Mutations in a minibinder against a Facklamia hominis DUF669 protein

The target was the DUF669 domain-containing protein from Facklamia hominis.

Target sequence: MTQQQGYEKEFGWDDTIEYDTPDFITLQPGDYWFTVESFERQRHTPNPNSQSKNPLPACNKAVIKLMIETSEGITFATHNLFLHSRTEGLLSAFFGAIGQKKHGEPLRMNWNSVIGSVGVATFKNREYKGNVYNEVDRMIYVDDVDLSKIKNAKPGQAYANPSTNMQQPPANNQTGFTPGQF

Starting binder: DDFIVEYDGFEYFVDRIYFDDNPYYLLYLVDESSDGDFGSSSSYDYEVFLFESEEELEEFLNQ

Folding the sequences together gives this model.
Amino acid sequence: MTQQQGYEKEFGWDDTIEYDTPDFITLQPGDYWFTVESFERQRHTPNPNSQSKNPLPACNKAVIKLMIETSEGITFATHNLFLHSRTEGLLSAFFGAIGQKKHGEPLRMNWNSVIGSVGVATFKNREYKGNVYNEVDRMIYVDDVDLSKIKNAKPGQAYANPSTNMQQPPANNQTGFTPGQF
Amino acid sequence: DDFIVEYDGFEYFVDRIYFDDNPYYLLYLVDESSDGDFGSSSSYDYEVFLFESEEELEEFLNQ
């Protein structure tokens, strides 16, 4: 006859359950602050049976997980970077957004400092088979950011809206998750 | 629609992404063998095609 204590309880057969699984948050298209949550080094390998005339050749690939904090909660987008000269502009824009690259200056990429970096990007949506994805439309160099267009708070600035949305613990107060330190 | 095209019997996502106000069009093979995390699925078996204009993309699709 053991009773659970602390953080869990047994339900009775007639108890009410209220918890819903969290919904995936879809961004309204536009500019947002992001934090680089993580990235993974991979290898892009084109299909050897392709008869394409225009494939991106084999190269290293970075799969970057972006975290976006909004007033409705935290959401994510994946951003793929290919380490190939044909896509150098996309590499430059990413490093420009996180403050490593300046316009008109060459950059030696520093992957060791990418995680935790903060930047601004324009996001868009894609819907496929009933699922909605947040995607990057454009990375924005630090020097090009228009702060008046950004739809969320910069990471590490508290948004003081303490009101009735309390059934879910705020992502930054109760879960041990720490918003980006900037 | 504008986000999915067929080429050579396969479906591709069309991702338009900007650099210096110029679009790049990247075609990613649609791979539904991954589980429910569509934004970070496997990249081992997909092709990426790169085009610098919609016209270039359309010529490719009409081969």
């Amino acid at each position: 006859m053991t009773q659970q204590q602390g953080y869990e309880k047994e339900f009775g057969w007639d108890d009410t359950i209220e918890y819903d699984t969290p919904d995936f948050i879809t961004l309204q298209p536009g500019d947002y602050w992001f934090t680089v949550e993580s990235f993974e080094r991979q290898r892009h390998t084109p299909n050897p049976n392709s008869q394409s005339k225009n494939p991106l050749p084999a190269c290293n690939k970075a799969v970057i997980k972006l975290m976006i904090e909004t007033s409705e909660g935290i959401t994510f987008a994946t951003h793929n970077l290919f380490l190939h000269s044909r896509t150098e502009g996309l590499l430059s824009a990413f490093f420009g957004a996180i403050g490593q690259k300046k316009h008109g200056e060459p950059l030696r990429m520093n992957w060791n400092s990418v995680i935790g970096s903060v930047g601004v990007a324009t996001f868009k949506n894609r819907e496929y088979k009933g699922n909605v994805y947040n995607e990057v439309d454009r990375m924005i160099y630090v020097d090009d950011v228009d702060l008046s267009k950004i739809k969320n708070a910069k990471p590490g600035q508290a948004y003081a809206n303490p009101s009735t949305n309390m059934q879910q613990p705020p992502a930054n107060n109760q879960t041990g998750f720490t918003p980006g330190q900037f | 629609d504008d986000f999915i095209v067929e080429y050579d019997g396969f479906e591709y996502f069309v991702d338009r992404i900007y650099f210096d106000d110029n679009p790049y069009y990247l075609l990613y093979l649609v791979d539904e063998s991954s589980d429910g995390d569509f934004g970070s699925s496997s990249s081992y078996d997909y092709e990426v095609f790169l085009f610098e204009s919609e016209e270039e993309l359309e010529e490719f699709l009409n081969q």

All structures and outcomes below come from a structural model and are plausible predictions that no experiment has checked.

The first variant combined Y18F and D21V, and predicted binding was reduced. In the starting design, binder Y18 paired backbones with target D137 and lay against D137 and R138, while binder D21 only grazed R138. The variant could not be placed reliably, so the cost of removing the hydroxyl and the charge could not be traced.

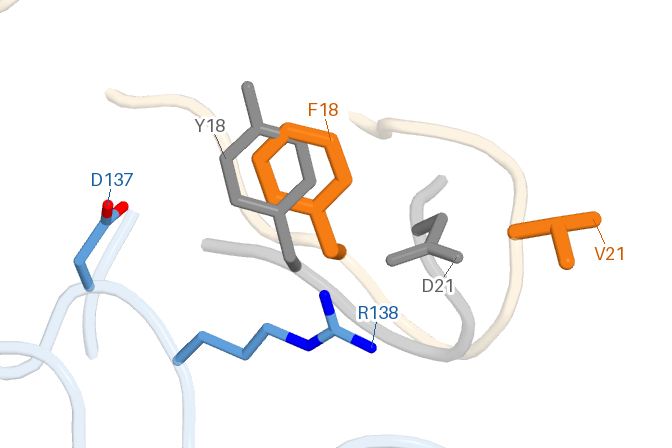
Y18F and D21V near target D137 and R138, with old side chains gray, new ones orange and target residues blue. These views use one predicted model apiece and draw its polar contacts as dashes; the discussion ignores those that don't recur across predictions.

With F51W and F60M, the modelled interaction got weaker. The original phenylalanines had rested against target N54 and S52, respectively. One became a larger ring and the other a flexible chain, but the resulting pose was too uncertain to implicate either.

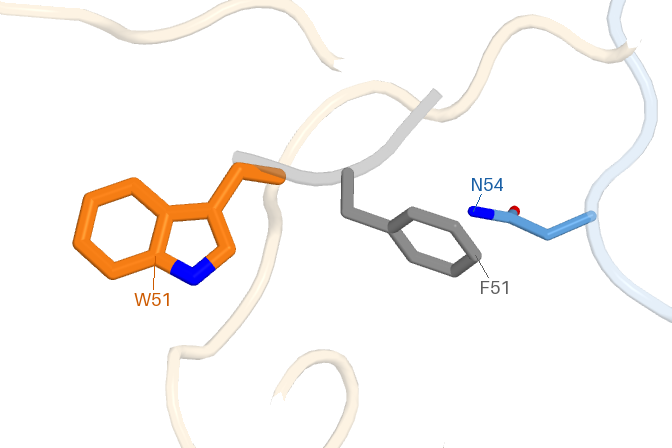
F51W near target N54, with the variant laid onto the earlier design's pose.

Y28H alone lowered predicted affinity. Binder Y28 had packed against target F82, and the variant had no dependable binding mode. The smaller, more polar histidine may have been a poorer partner for that aromatic ring.

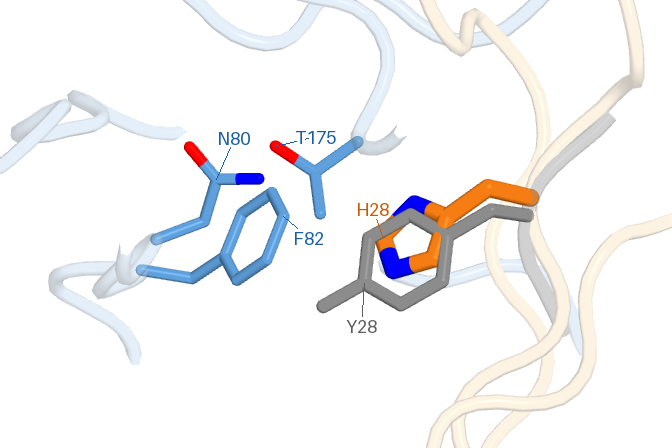
Y28H with target N80, F82 and T175.

The variant carrying F13Y and V30P was expected to be a weaker binder. Both original residues had touched target Y128, and F13 also met target R126. Proline can disrupt a helix like the one holding position 30, but the model settled on no clear pose and the mutations were not separated.

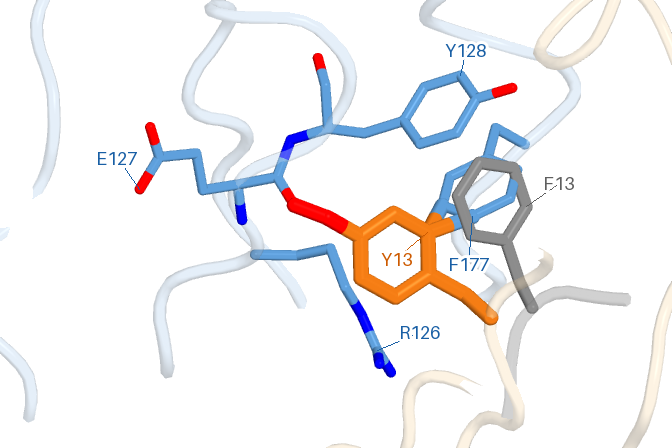
F13Y with target R126, E127, Y128 and F177.

V48H reduced predicted binding. Binder V48 had nestled among target H44, L56 and F82 while pairing backbones with L56. The variant's placement was unreliable, possibly because a polar ring suited this largely hydrophobic site less well than a compact valine.

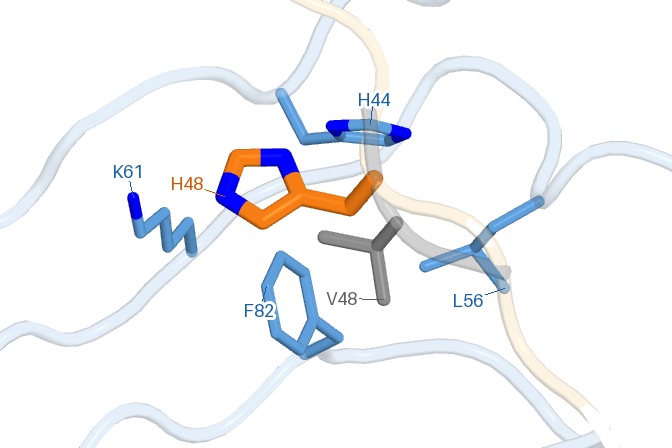
V48H with target H44, L56, K61 and F82.

Next came D15E and F60Y, for which predicted affinity was lower. Binder D15 had formed salt bridges with target K124 and R126, close to the like-charged E135, and binder F60 had touched target S52. Both changes were conservative, and no trustworthy pose emerged to explain the loss.

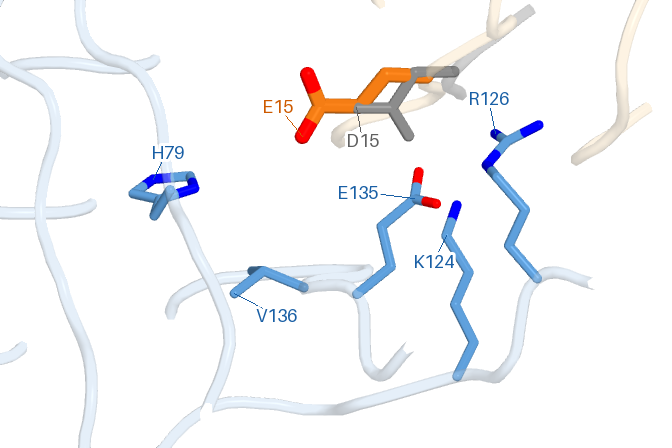
D15E with target H79, K124, R126, E135 and V136.

Y24E with F38N weakened the modelled interaction. Binder Y24 had covered target L90, whereas F38 only brushed target Y133. A carboxylate would probably sit poorly against leucine, although the uncertain pose left that unconfirmed.

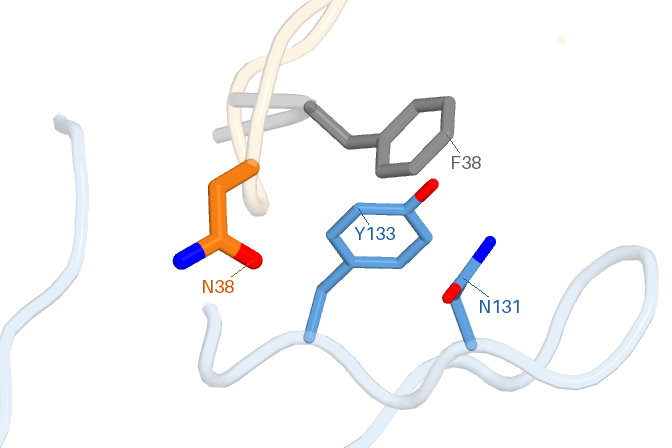
F38N near target N131 and Y133, with the variant laid onto the earlier design's pose.

S33W and L50I together improved predicted binding, and this variant became the current lead. Binder S33 had made no lasting contact, but the helix's new tryptophan reached target R126, Y128 and Y133, whose flat groups suit a broad ring. I50 kept leucine's contact with target T87 and added L56, while giving up the packing on R86 and backbone hydrogen bonds to N54 and R86. Binder D35 also gained a hydrogen bond to target Y133, and binder D15 lost its salt bridge to R126. Either mutation could have driven the gain.

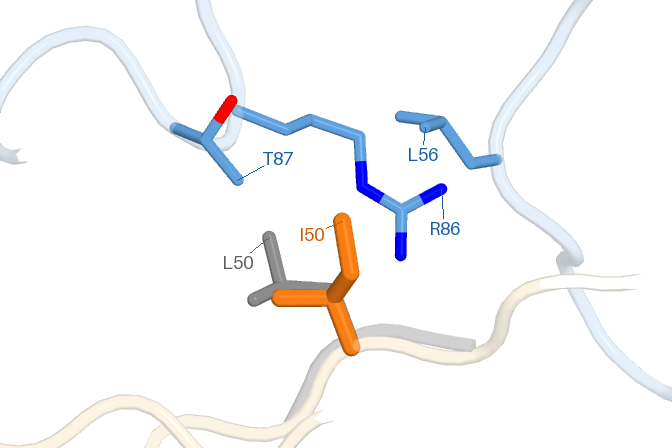
L50I with target L56, R86 and T87.

Adding V14A and V48I to the current lead gave lower predicted affinity. Binder A14 kept the backbone hydrogen bond to target R126, and I48 kept valine's contacts with target H44, L56 and F82. The salt bridge from binder D15 to R126 even returned, so the contacts did not account for the result.

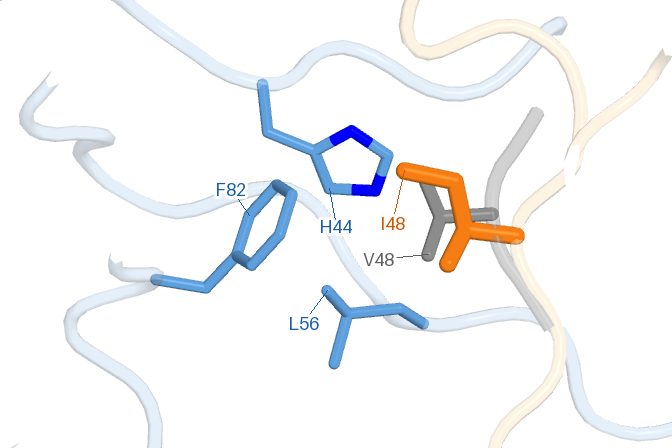
V48I with target H44, L56 and F82.

F38Y and S41A left predicted binding essentially unchanged, and neither was kept. In the current lead, binder F38 lay against target F76 and made backbone hydrogen bonds with T75 and F76, while binder S41 engaged target T78 and Y133. Y38 only skimmed target F24, and A41 had no persistent partner. The lost contacts apparently contributed little on balance.

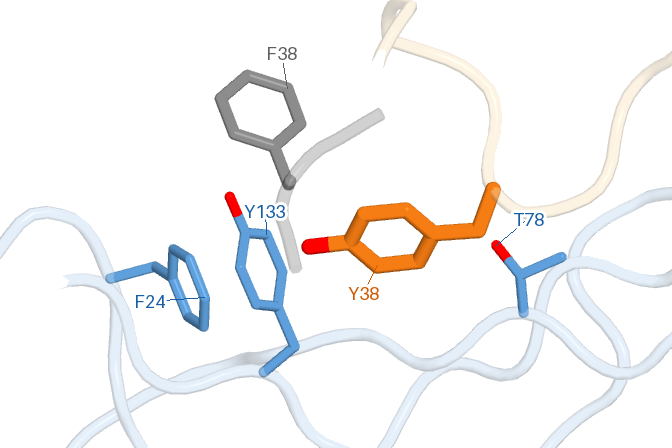
F38Y with target F24, T78 and Y133, the old binder laid onto the new pose.

The modelled interaction got stronger with E47D, which was carried forward. Binder E47 had touched target N47 and hydrogen-bonded to S50. Aspartate retained the S50 bond, bonded to the N47 backbone and packed against target P55, suggesting that the shorter side chain fitted this loop more closely. Elsewhere, binder Y24 gained a hydrogen bond to the backbone of target G89, while binder D37 lost a salt bridge with target K65.

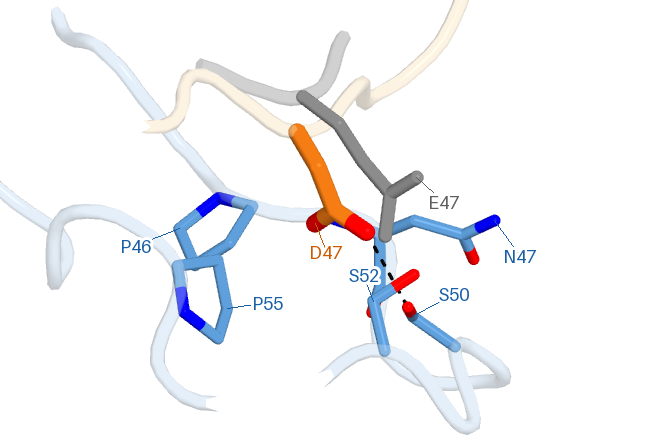
E47D with target P46, N47, S50, S52 and P55.

Y28V was expected to make a weaker binder than the current lead. Tyrosine had reached target F82, whereas valine made no sustained contact with the target. Together with Y28H, this suggested that the position needed a side chain with tyrosine's reach and ring surface.

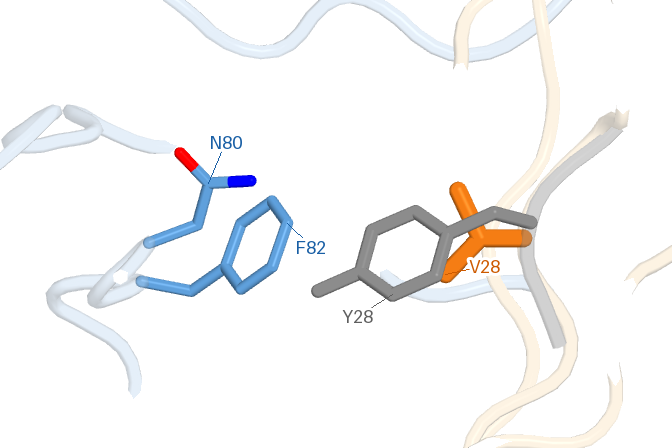
Y28V with target N80 and F82.

With S34V and D37Y, predicted affinity was much higher, and the variant became the current lead. Binder S34 had lacked a stable partner, while valine packed against target Y128. Binder D37 had scarcely reached target T78, but tyrosine lay against T78 and Y133, hydrogen-bonded to the backbones of target F76 and N134, and bonded to T78 through its own backbone. Binder D1 and I4 also picked up contacts with target R126 and Y128, respectively. Both new side chains plausibly helped the helix cover exposed target surface, though their shares were not separated.

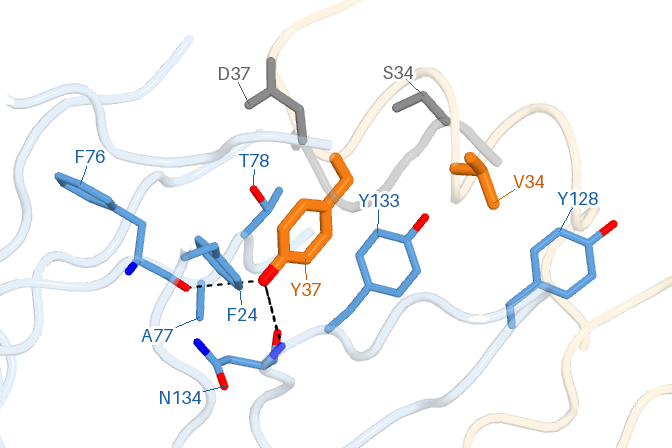
D37Y and S34V with target F24, F76, A77, T78, Y128, Y133 and N134.

G36D combined with D45S sharply reduced predicted binding. Binder G36 had made only glancing contact with target V63 and T78, and aspartate added a hydrogen bond to T78. Serine, however, lost the packing of binder D45 against target T45 and P48. The binder's N-terminus also lost its hydrogen bonds to target R126 and E127, so the disturbance extended beyond the mutated sites.

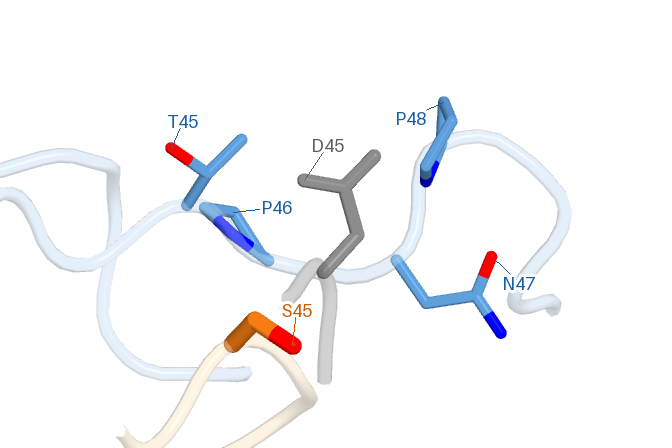
D45S with target T45, P46, N47 and P48.

Pairing R16K with G36D produced no appreciable change in predicted affinity, and the current lead stayed. Binder K16 kept the backbone hydrogen bond to target K124 but lost arginine's salt bridge with D137. Binder D36 now formed a salt bridge with target K61, hydrogen-bonded to N80 and packed against V63 and N80. These gains and losses may have cancelled. Since G36D was tolerated here, D45S seemed the likelier cause of the preceding drop, although it was never tried alone.

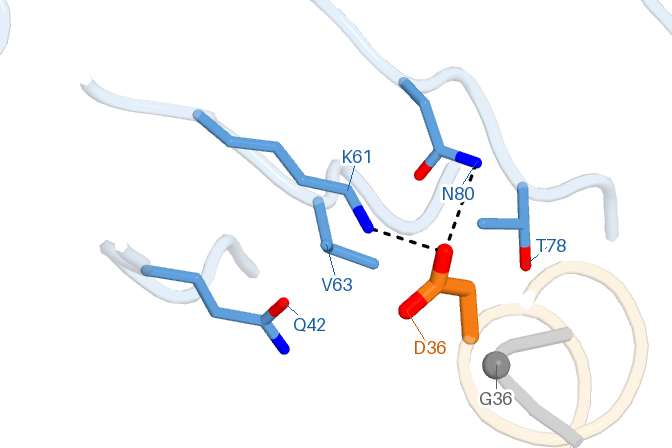
G36D with target Q42, K61, V63, T78 and N80.

V14A with S53T made the modelled interaction far weaker. Binder position 14 lost its backbone hydrogen bond to target R126, and the N-terminal hydrogen bonds to R126 and E127 disappeared too. Neither serine nor threonine at binder position 53 held a target contact. Both variants containing V14A had lower predicted affinity, perhaps because valine supports a strand better than alanine, but each included another mutation.

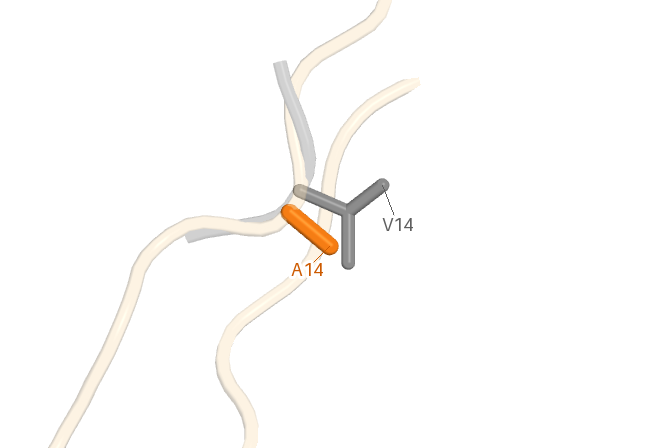
V14A, with no target residue close enough to be drawn.

The best design overall carried S33W, S34V, D37Y, E47D and L50I. It was expected to be a much stronger binder than the starting design, and its interface was modelled with confidence.

Final binder: DDFIVEYDGFEYFVDRIYFDDNPYYLLYLVDEWVDGYFGSSSSYDYDVFIFESEEELEEFLNQ

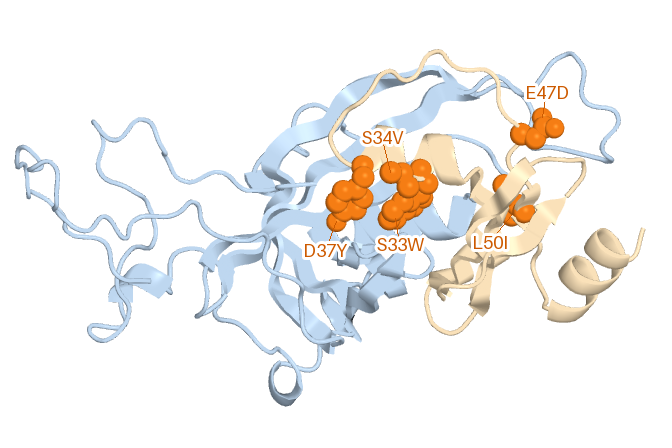
The final complex, with the target pale blue, the binder pale orange and side chains that differ from the start shown as orange spheres.

Against this target, the predictions favored large or nonpolar side chains on the binder's helix: W33 against target R126 and Y133, V30 and V34 against Y128, and Y37 combining ring packing with hydrogen bonds around T78. Along the neighboring strand, they favored keeping the backbone bonds from binder V14, R16 and Y18 to target R126, K124 and D137, alongside the complementary charges of D15 and R16. Elsewhere they favored tyrosine at binder position 28 beside target F82, compact hydrophobic residues at 48 and 50 against L56, and a short acidic residue at 47 for the N47 to P55 loop. Binder Y24 supplied a nonpolar surface for target L90.

The clearest changes to avoid were histidine or valine at binder position 28 and histidine at 48. The predictions also weighed against alanine at 14, serine at 45, glutamate at 24 and proline at 30, though these were only seen in paired mutations.